# Reading a nanobody interface on a tetratricopeptide repeat protein

The starting design is a nanobody (VHH) that lies across the helices of a tetratricopeptide repeat-containing protein from Filimonas, possibly one domain of it. All structures and binding effects here come from computer prediction, not laboratory testing.

Target: MKNTARFQHAFEAANDNNNHEAAIELYNLEIINDPNNYVAWNNRGISRVQLGIEQENRDLILDGISDFRKALEIADKNSIKGHDNAEANLEWANKILTDFD

Starting nanobody: QVQLVESGGGLVQAGDSLRLACAASGITSDIYIMGWFRQAPGKEREYIARISRRSGSTYYADSVKGRYTISRDNAKNTAYLQMNSLKPEDTANYYCAAKVLTVSGGRLLLRNYWGQGTQVTVSS

In silico complex, binder last:
């Protein structure tokens, strides 16, 4: 998997600046550019869950769950090792969802 | 790391009120829910109330609904449990809990933290 400058900016927005809105927008652009970048799908899911918690917005958490499922689907289709992050994230996100009616 | 310290327990009469406090310290910025459990002798732990950090939305178990009120003071990183109309059946160790979400290495990390508990005894 190859990391673009856009992917790195998204990663920095989320992890260095805790700016999940910006990270989501940058991951959106990365996914348009490379829909098979399973790490971009996984990381958008993480930012959506974190933003959903911050805003108490259940729909954002559901969107993050959908992103994790897509990351798993892509990894499965390409026989990629390391998709276990998305599987673990899906499990955790479903538990988190129950905290927001 | 988060540490939780409960206070406010004691011995009271049926019909009395008590207010429990749970003070969180350490790295508390990622706490998104604080709550209370209780455990009576010989019984399983019961989840009784929680409050979200941001909106203040709440949940109560049916056993305490209408009698207990959870609240928070975000500036003090403290959750409170106001317990009214206490019954002997409310006798238990009351434990504070907190849920923390962090992210590391492409992974969500959900951690649960527990206090040491504070005893509430309601005599008839």
């Amino acid at each position: 998997m190859k990391n673009t400058a856009r992917f790195q900016h998204a990663f920095e927005a989320a992890n260095d600046n805790n700016n999940h809105e910006a990270a989501i927008e940058l991951y959106n652009l990365e996914i348009i550019n490379d829909p098979n970048n399973y790490v971009a799908w996984n990381n958008r899911g993480i930012s959506r869950v974190q933003l959903g918690i911050e805003q108490e917005n259940r729909d954002l958490i559901l969107d993050g769950i959908s992103d994790f499922r897509k990351a798993l689907e892509i990894a499965d289709k390409n026989s990629i090792k390391g998709h276990d992050n998305a599987e673990a994230n899906l499990e955790w996100a479903n538990k988190i969802l129950t905290d927001f009616d | 790391q988060v540490q939780l310290v409960e206070s406010g327990g004691g011995l009271v009469q049926a019909g009395d009120s008590l207010r429990l406090a749970c003070a969180a310290s350490g790295i508390t910025s990622d706490i998104y829910i604080m709550g209370w459990f209780r455990q009576a002798p010989g019984k399983e732990r019961e989840y009784i109330a929680r409050i979200s950090r941001r909106s203040g939305s709440t949940y109560y178990a049916d056993s305490v609904k209408g009698r207990y009120t959870i609240s928070r003071d975000n500036a003090k990183n403290t959750a409170y449990l106001q317990m009214n109309s206490l019954k002997p059946e409310d006798t238990a160790n009351y434990y504070c809990a907190a849920k923390v979400l962090t992210v590391s290495g492409g992974r969500l990390l959900l951690r649960n933290y527990w206090g040491q508990g504070t005893q509430v005894t309601v005599s008839s």

Numbering runs sequentially along each chain. The binder's CDR3 covers a largely hydrophobic patch, including target I46, V49, F68, W92 and I96. CDR2 meets target E54 and E56, while binder Y32, I33, R50 and K99 surround target D99.

Each variant is compared with the reference, the best design so far.

## S57N + R107T

Does S57N + R107T improve predicted binding? No, it declines sharply.

In the reference, binder S57 grazes target E56, while R107 hydrogen-bonds to target N85 and rests against A88. Threonine may lack that reach, but the variant has no reliable pose and neither change is isolated.

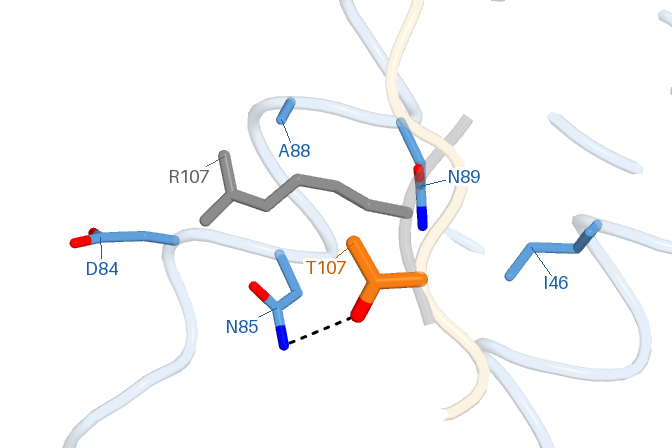
R107T near target N85 and A88, with the old side chain gray, the new one orange and target residues blue. These views use one predicted model apiece and draw its polar contacts as dashes; some don't hold up in repeat predictions, and the text doesn't count them.

## S55P + L108R

Is S55P + L108R predicted to bind less well? Yes, far less well.

Binder S55 hydrogen-bonds to target E56, and L108 nestles among target I46, V49, F68, N89 and W92. Proline removes hydrogen-bond donors, and arginine brings charge to an oily site. Either could explain why no dependable pose emerges.

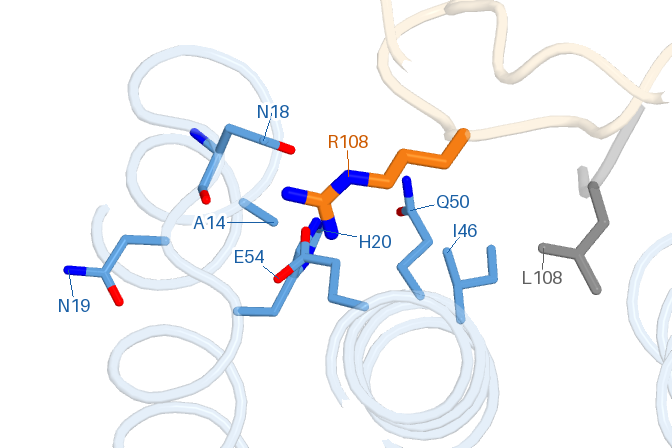
L108R laid onto the earlier pose, near target H20, I46 and Q50.

## L108R + L110Y

Would L108R + L110Y lose grip in the model? Yes, it loosens greatly.

Both binder leucines touch target W92 in the reference; the variant's placement is uncertain. A second large drop involving L108R suggests that this site favors a hydrophobic residue, though the bulky tyrosine may contribute.

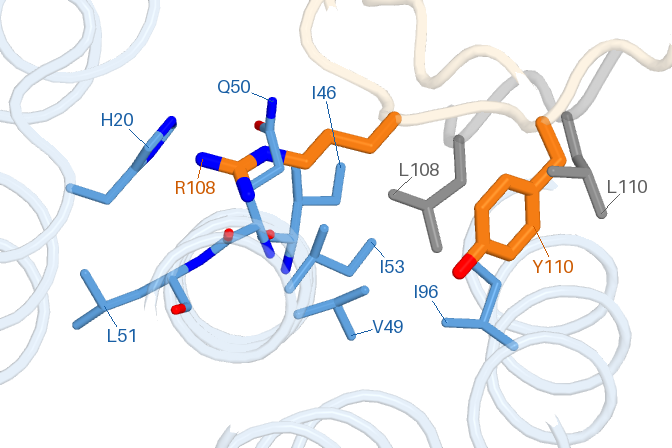
L108R + L110Y laid onto the earlier pose, near target I46, V49 and I96.

## L109S

Does L109S reduce predicted affinity? Yes, it seems to decrease.

Binder L109 has no consistent target contact, and serine only brushes target W92. The contacts do not explain the loss.

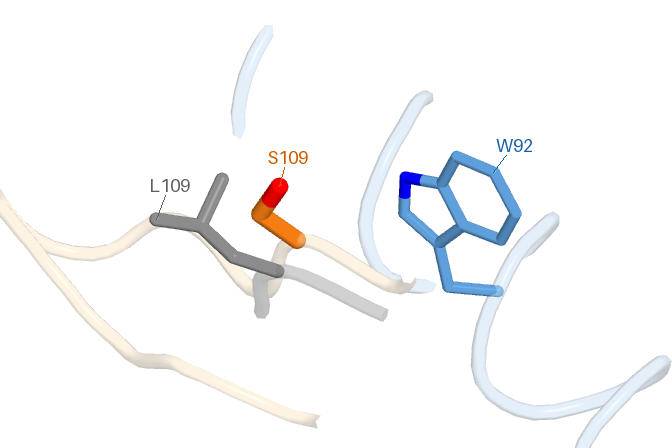
L109S beside target W92.

## R54L + S57A

Does R54L + S57A improve on the reference's modelled binding? No, it falls steeply.

Binder R54 hydrogen-bonds to the backbone of target E54. Leucine cannot, and leans on target I53 instead, while A57 loses serine's faint touch on target E56. Losing these polar groups plausibly weakens CDR2's hold.

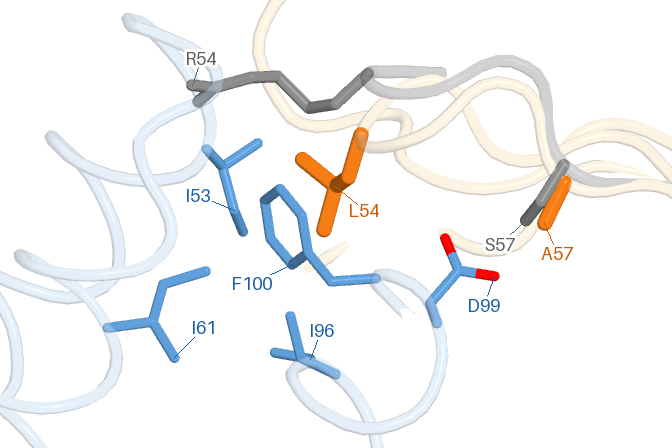
R54L + S57A, with the old binder laid onto the new pose, near target I53, D99 and F100.

## L101F + R107Y

Is L101F + R107Y expected to bind less well? Yes, by a wide margin.

Binder L101 fits against target I53 and I96, and R107 against target N85 and A88. Rigid rings may crowd these spots, but without a trustworthy pose that remains a guess.

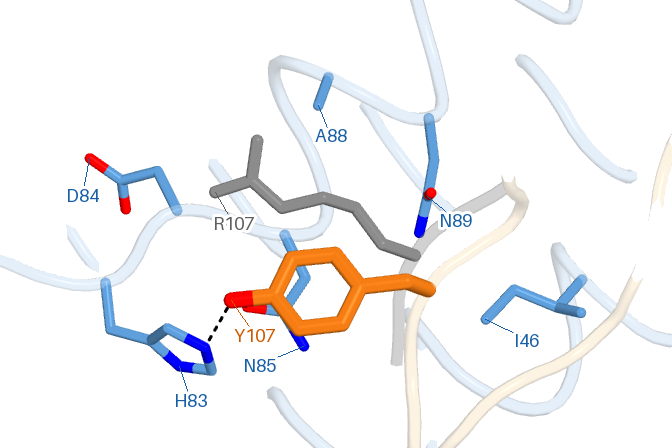
R107Y near target N85, A88 and N89.

## S57G

Would S57G loosen the predicted grip? Yes, it would.

Like serine, glycine only skims target E56, while binder L108 loses contact with target W92. Extra CDR2 flexibility is a possible cause that the local contacts cannot confirm.

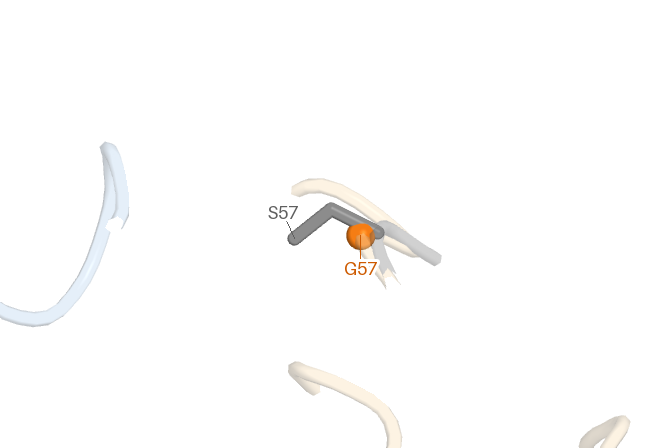
S57G, with the old binder laid onto the new pose and no target residue near enough to draw.

## D30S

Does D30S lower computed affinity? Yes, it seems to drop sharply.

Binder D30, in CDR1, has no stable target contact, yet the serine variant cannot be placed reliably. Contacts offer no explanation; the aspartate might support the loop's shape.

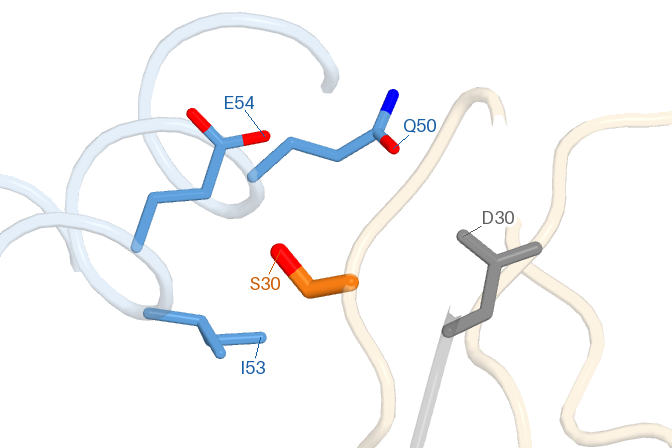
D30S near target Q50, I53 and E54.

## I33A + S55N

Is predicted binding better with I33A + S55N? No, it is much worse.

Binder I33 rests on target D99, and S55 bonds to target E56. Alanine offers less packing surface and asparagine alters the bonding geometry, but no clear pose emerges to distinguish their effects.

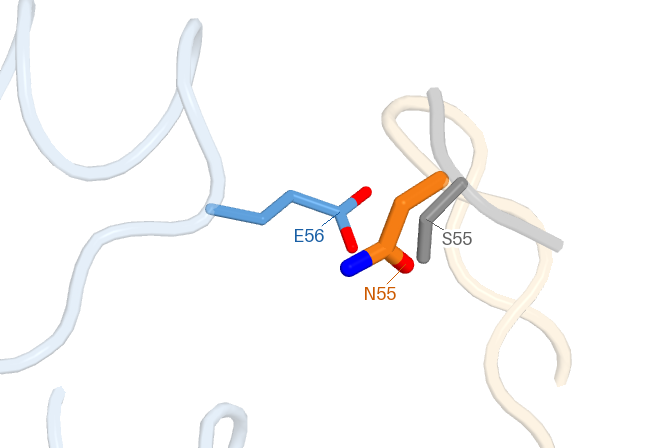
S55N laid onto the earlier pose, beside target E56.

## G105T + R107L

Does G105T + R107L bind less well in the model? Yes, far less well.

Binder G105's backbone and R107 both hydrogen-bond to target N85. Threonine may strain this CDR3 turn, and leucine's side chain cannot form such a bond. The variant's position is unresolved.

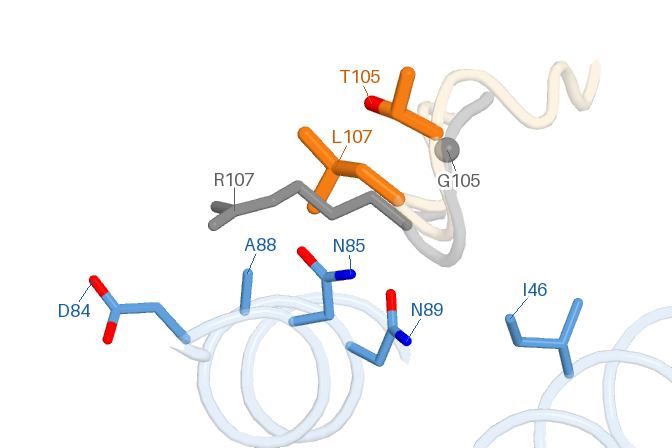
G105T + R107L near target N85, A88 and N89.

## I33K + R107Y

Would I33K + R107Y be expected to lose grip? Yes, a great deal.

Lysine could in principle pair with target D99, which binder I33 touches, but no credible pose results. Every R107 replacement has accompanied a large drop, hinting that its bond to target N85 matters, although it never changes alone.

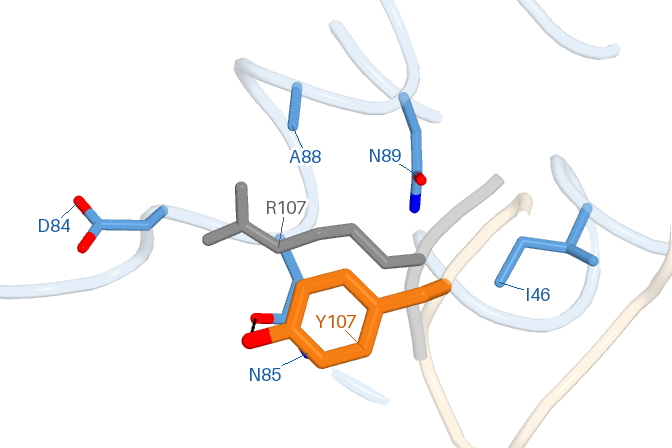
R107Y near target D84, N85 and A88.

## R54L

Does R54L alone reduce modelled affinity? Yes, it seems to fall sharply.

Leucine still touches target E54 but loses the hydrogen bond to its backbone. This change suffices for a large drop, suggesting that binder position 54 needs a hydrogen-bond donor.

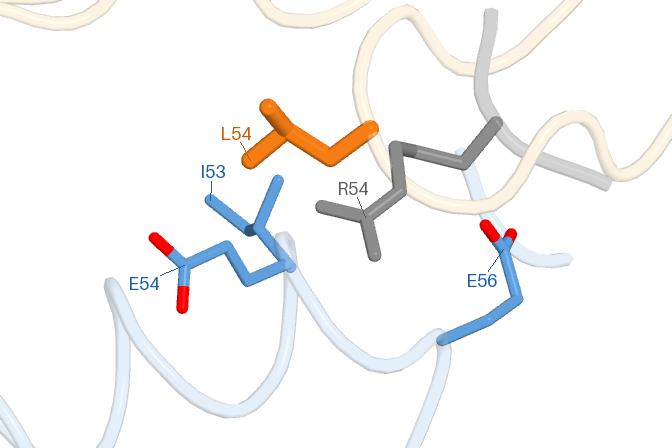
R54L near target I53, E54 and E56.

## G106L

Does G106L improve computed binding? No, it declines.

Leucine keeps glycine's backbone bonds to target N42 and N89 and adds contact with N85, but binder G105 loses its bond to that residue. The added bulk probably disturbs the turn.

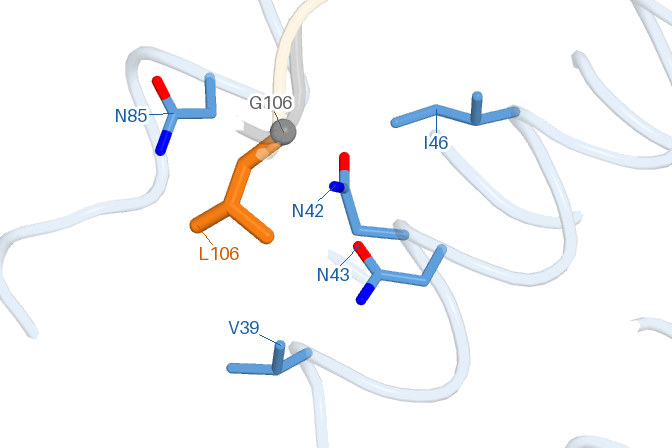
G106L near target N42, I46 and N85.

## L109S + L110V

Is L109S + L110V predicted to bind less well? No, it binds better and becomes the reference.

Binder S109 now sits against target W92. V110 keeps leucine's contact with W92 and adds target I96, which binder L101 releases. Since L109S alone is unfavorable, the shorter valine may let this stretch settle closer, though L110V is never tested alone.

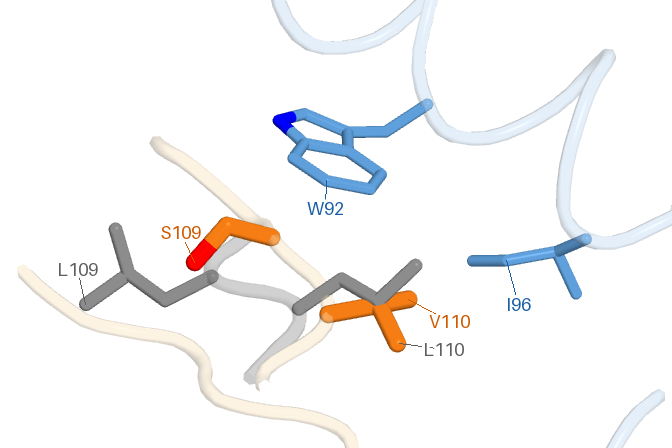
L109S + L110V beside target W92 and I96.

## V110I

Would V110I loosen the modelled grip? Yes, so valine stays.

Isoleucine also touches target W92 and I96. Binder S57 gains a bond to target E56, but binder Y32 and R50 lose packing against target D99, and R54 loses its bond to target E54's backbone. The extra carbon may nudge the whole binder.

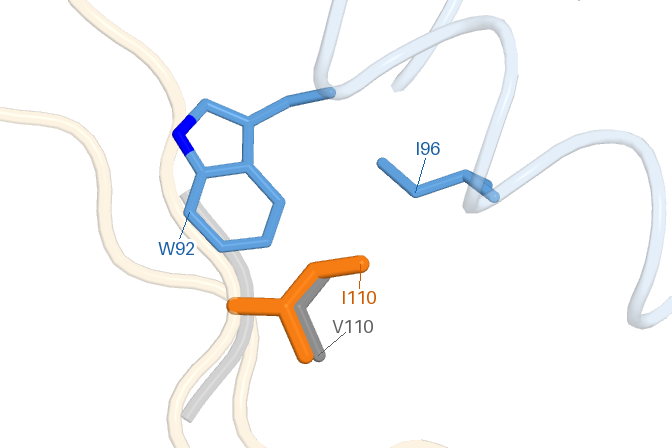
V110I beside target W92 and I96.

## S55L

Does S55L reduce predicted affinity? No, it seems to increase, and the change is carried forward.

Binder L55 keeps its backbone bond to target E56 and trades serine's side-chain bond for packing, probably along the glutamate's carbon stem. That apparently outweighs binder R50's lost packing against target D99.

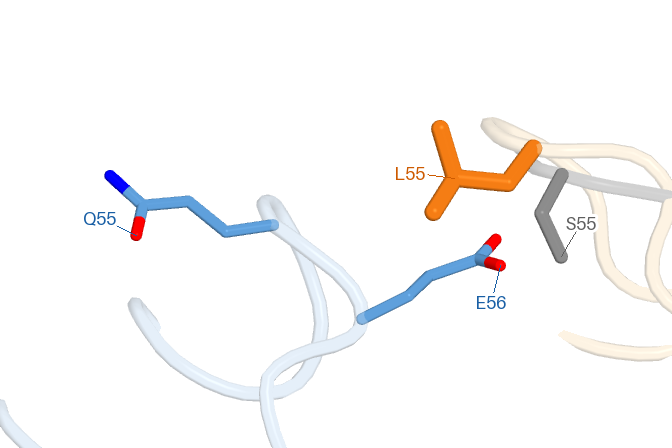
S55L near target Q55 and E56.

## S52L + R54S

Does S52L + R54S improve predicted binding? Yes, and the pair joins the reference.

Binder L52 exchanges a hydrogen bond to target E56 for packing against E56 and F100. S54 gives up arginine's contacts with target Q55 and E56 but, unlike leucine, keeps the bond to target E54's backbone. Binder G56 and S57 gain hydrogen bonds to target E56, while L101 leaves target Q50. CDR2 seems to seat more snugly, though neither change can claim the credit alone.

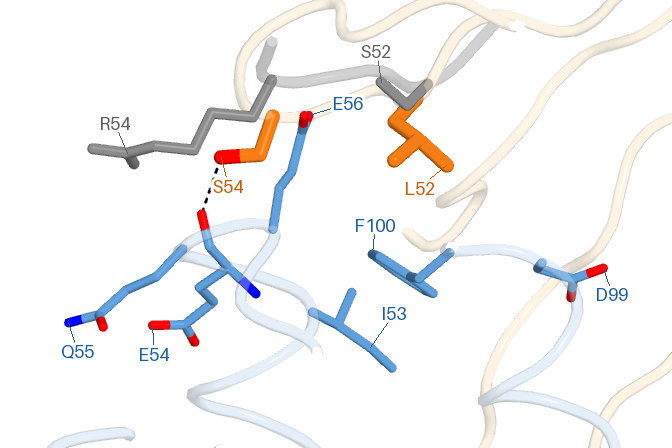
S52L + R54S near target E54, E56 and F100.

## R53W + K99R

Is R53W + K99R expected to bind less well? No, about as well, so the reference stands.

Binder position 53 hardly meets target E56 with either residue, and arginine preserves lysine's salt bridge to target D99. New contacts from binder Y32 to target I96 and binder L55 to target Q55 bring no evident gain.

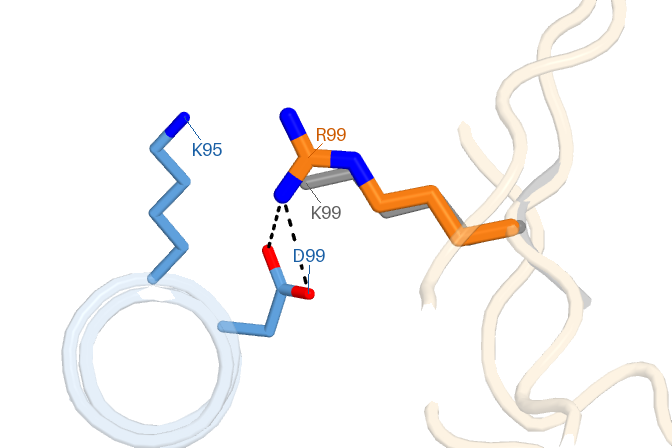
K99R near target K95 and D99.

## The best design

The overall best carries S52L + R54S + S55L + L109S + L110V. It has a confidently modelled interface and is predicted to bind far better than the start.

Its sequence: QVQLVESGGGLVQAGDSLRLACAASGITSDIYIMGWFRQAPGKEREYIARILRSLGSTYYADSVKGRYTISRDNAKNTAYLQMNSLKPEDTANYYCAAKVLTVSGGRLSVRNYWGQGTQVTVSS

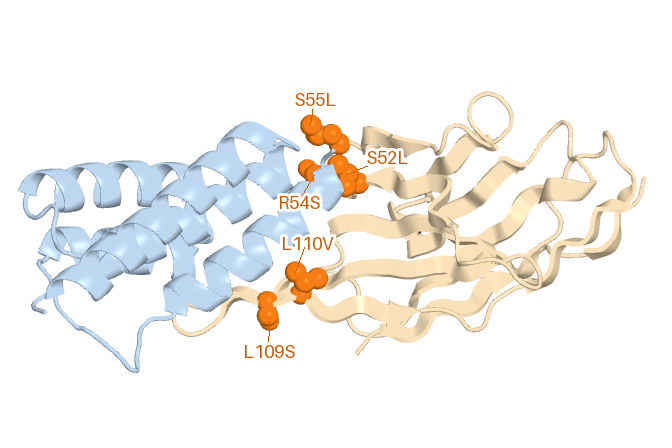
The final complex, with the target pale blue, the binder pale orange and changed side chains as orange spheres.

## What this target wants

At the helical patch, the predictions favor aliphatic side chains: binder V103 against target I46 and Q50, L108 against target I46, V49 and F68, and V110 against target W92 and I96. Serine at binder 109 is favored together with V110. The binder's G105, G106 and R107 supply hydrogen bonds to target N42, N85 and N89.

Around target E56, the predictions favor leucines at binder 52 and 55, with hydrogen bonds from the CDR2 backbone and S57. Binder 54 appears to need a donor for target E54's backbone, which serine can provide. Around target D99, binder Y32, I33 and R50 contribute packing or hydrogen bonds, and binder 99 supplies a positive charge.

The predictions disfavor leucine at binder 54 or 106, isoleucine in place of V110, glycine at 57, and serine at 30 despite that position's lack of steady contact. Charge at binder 108 and replacement of R107 also look risky, though that evidence comes only from paired changes.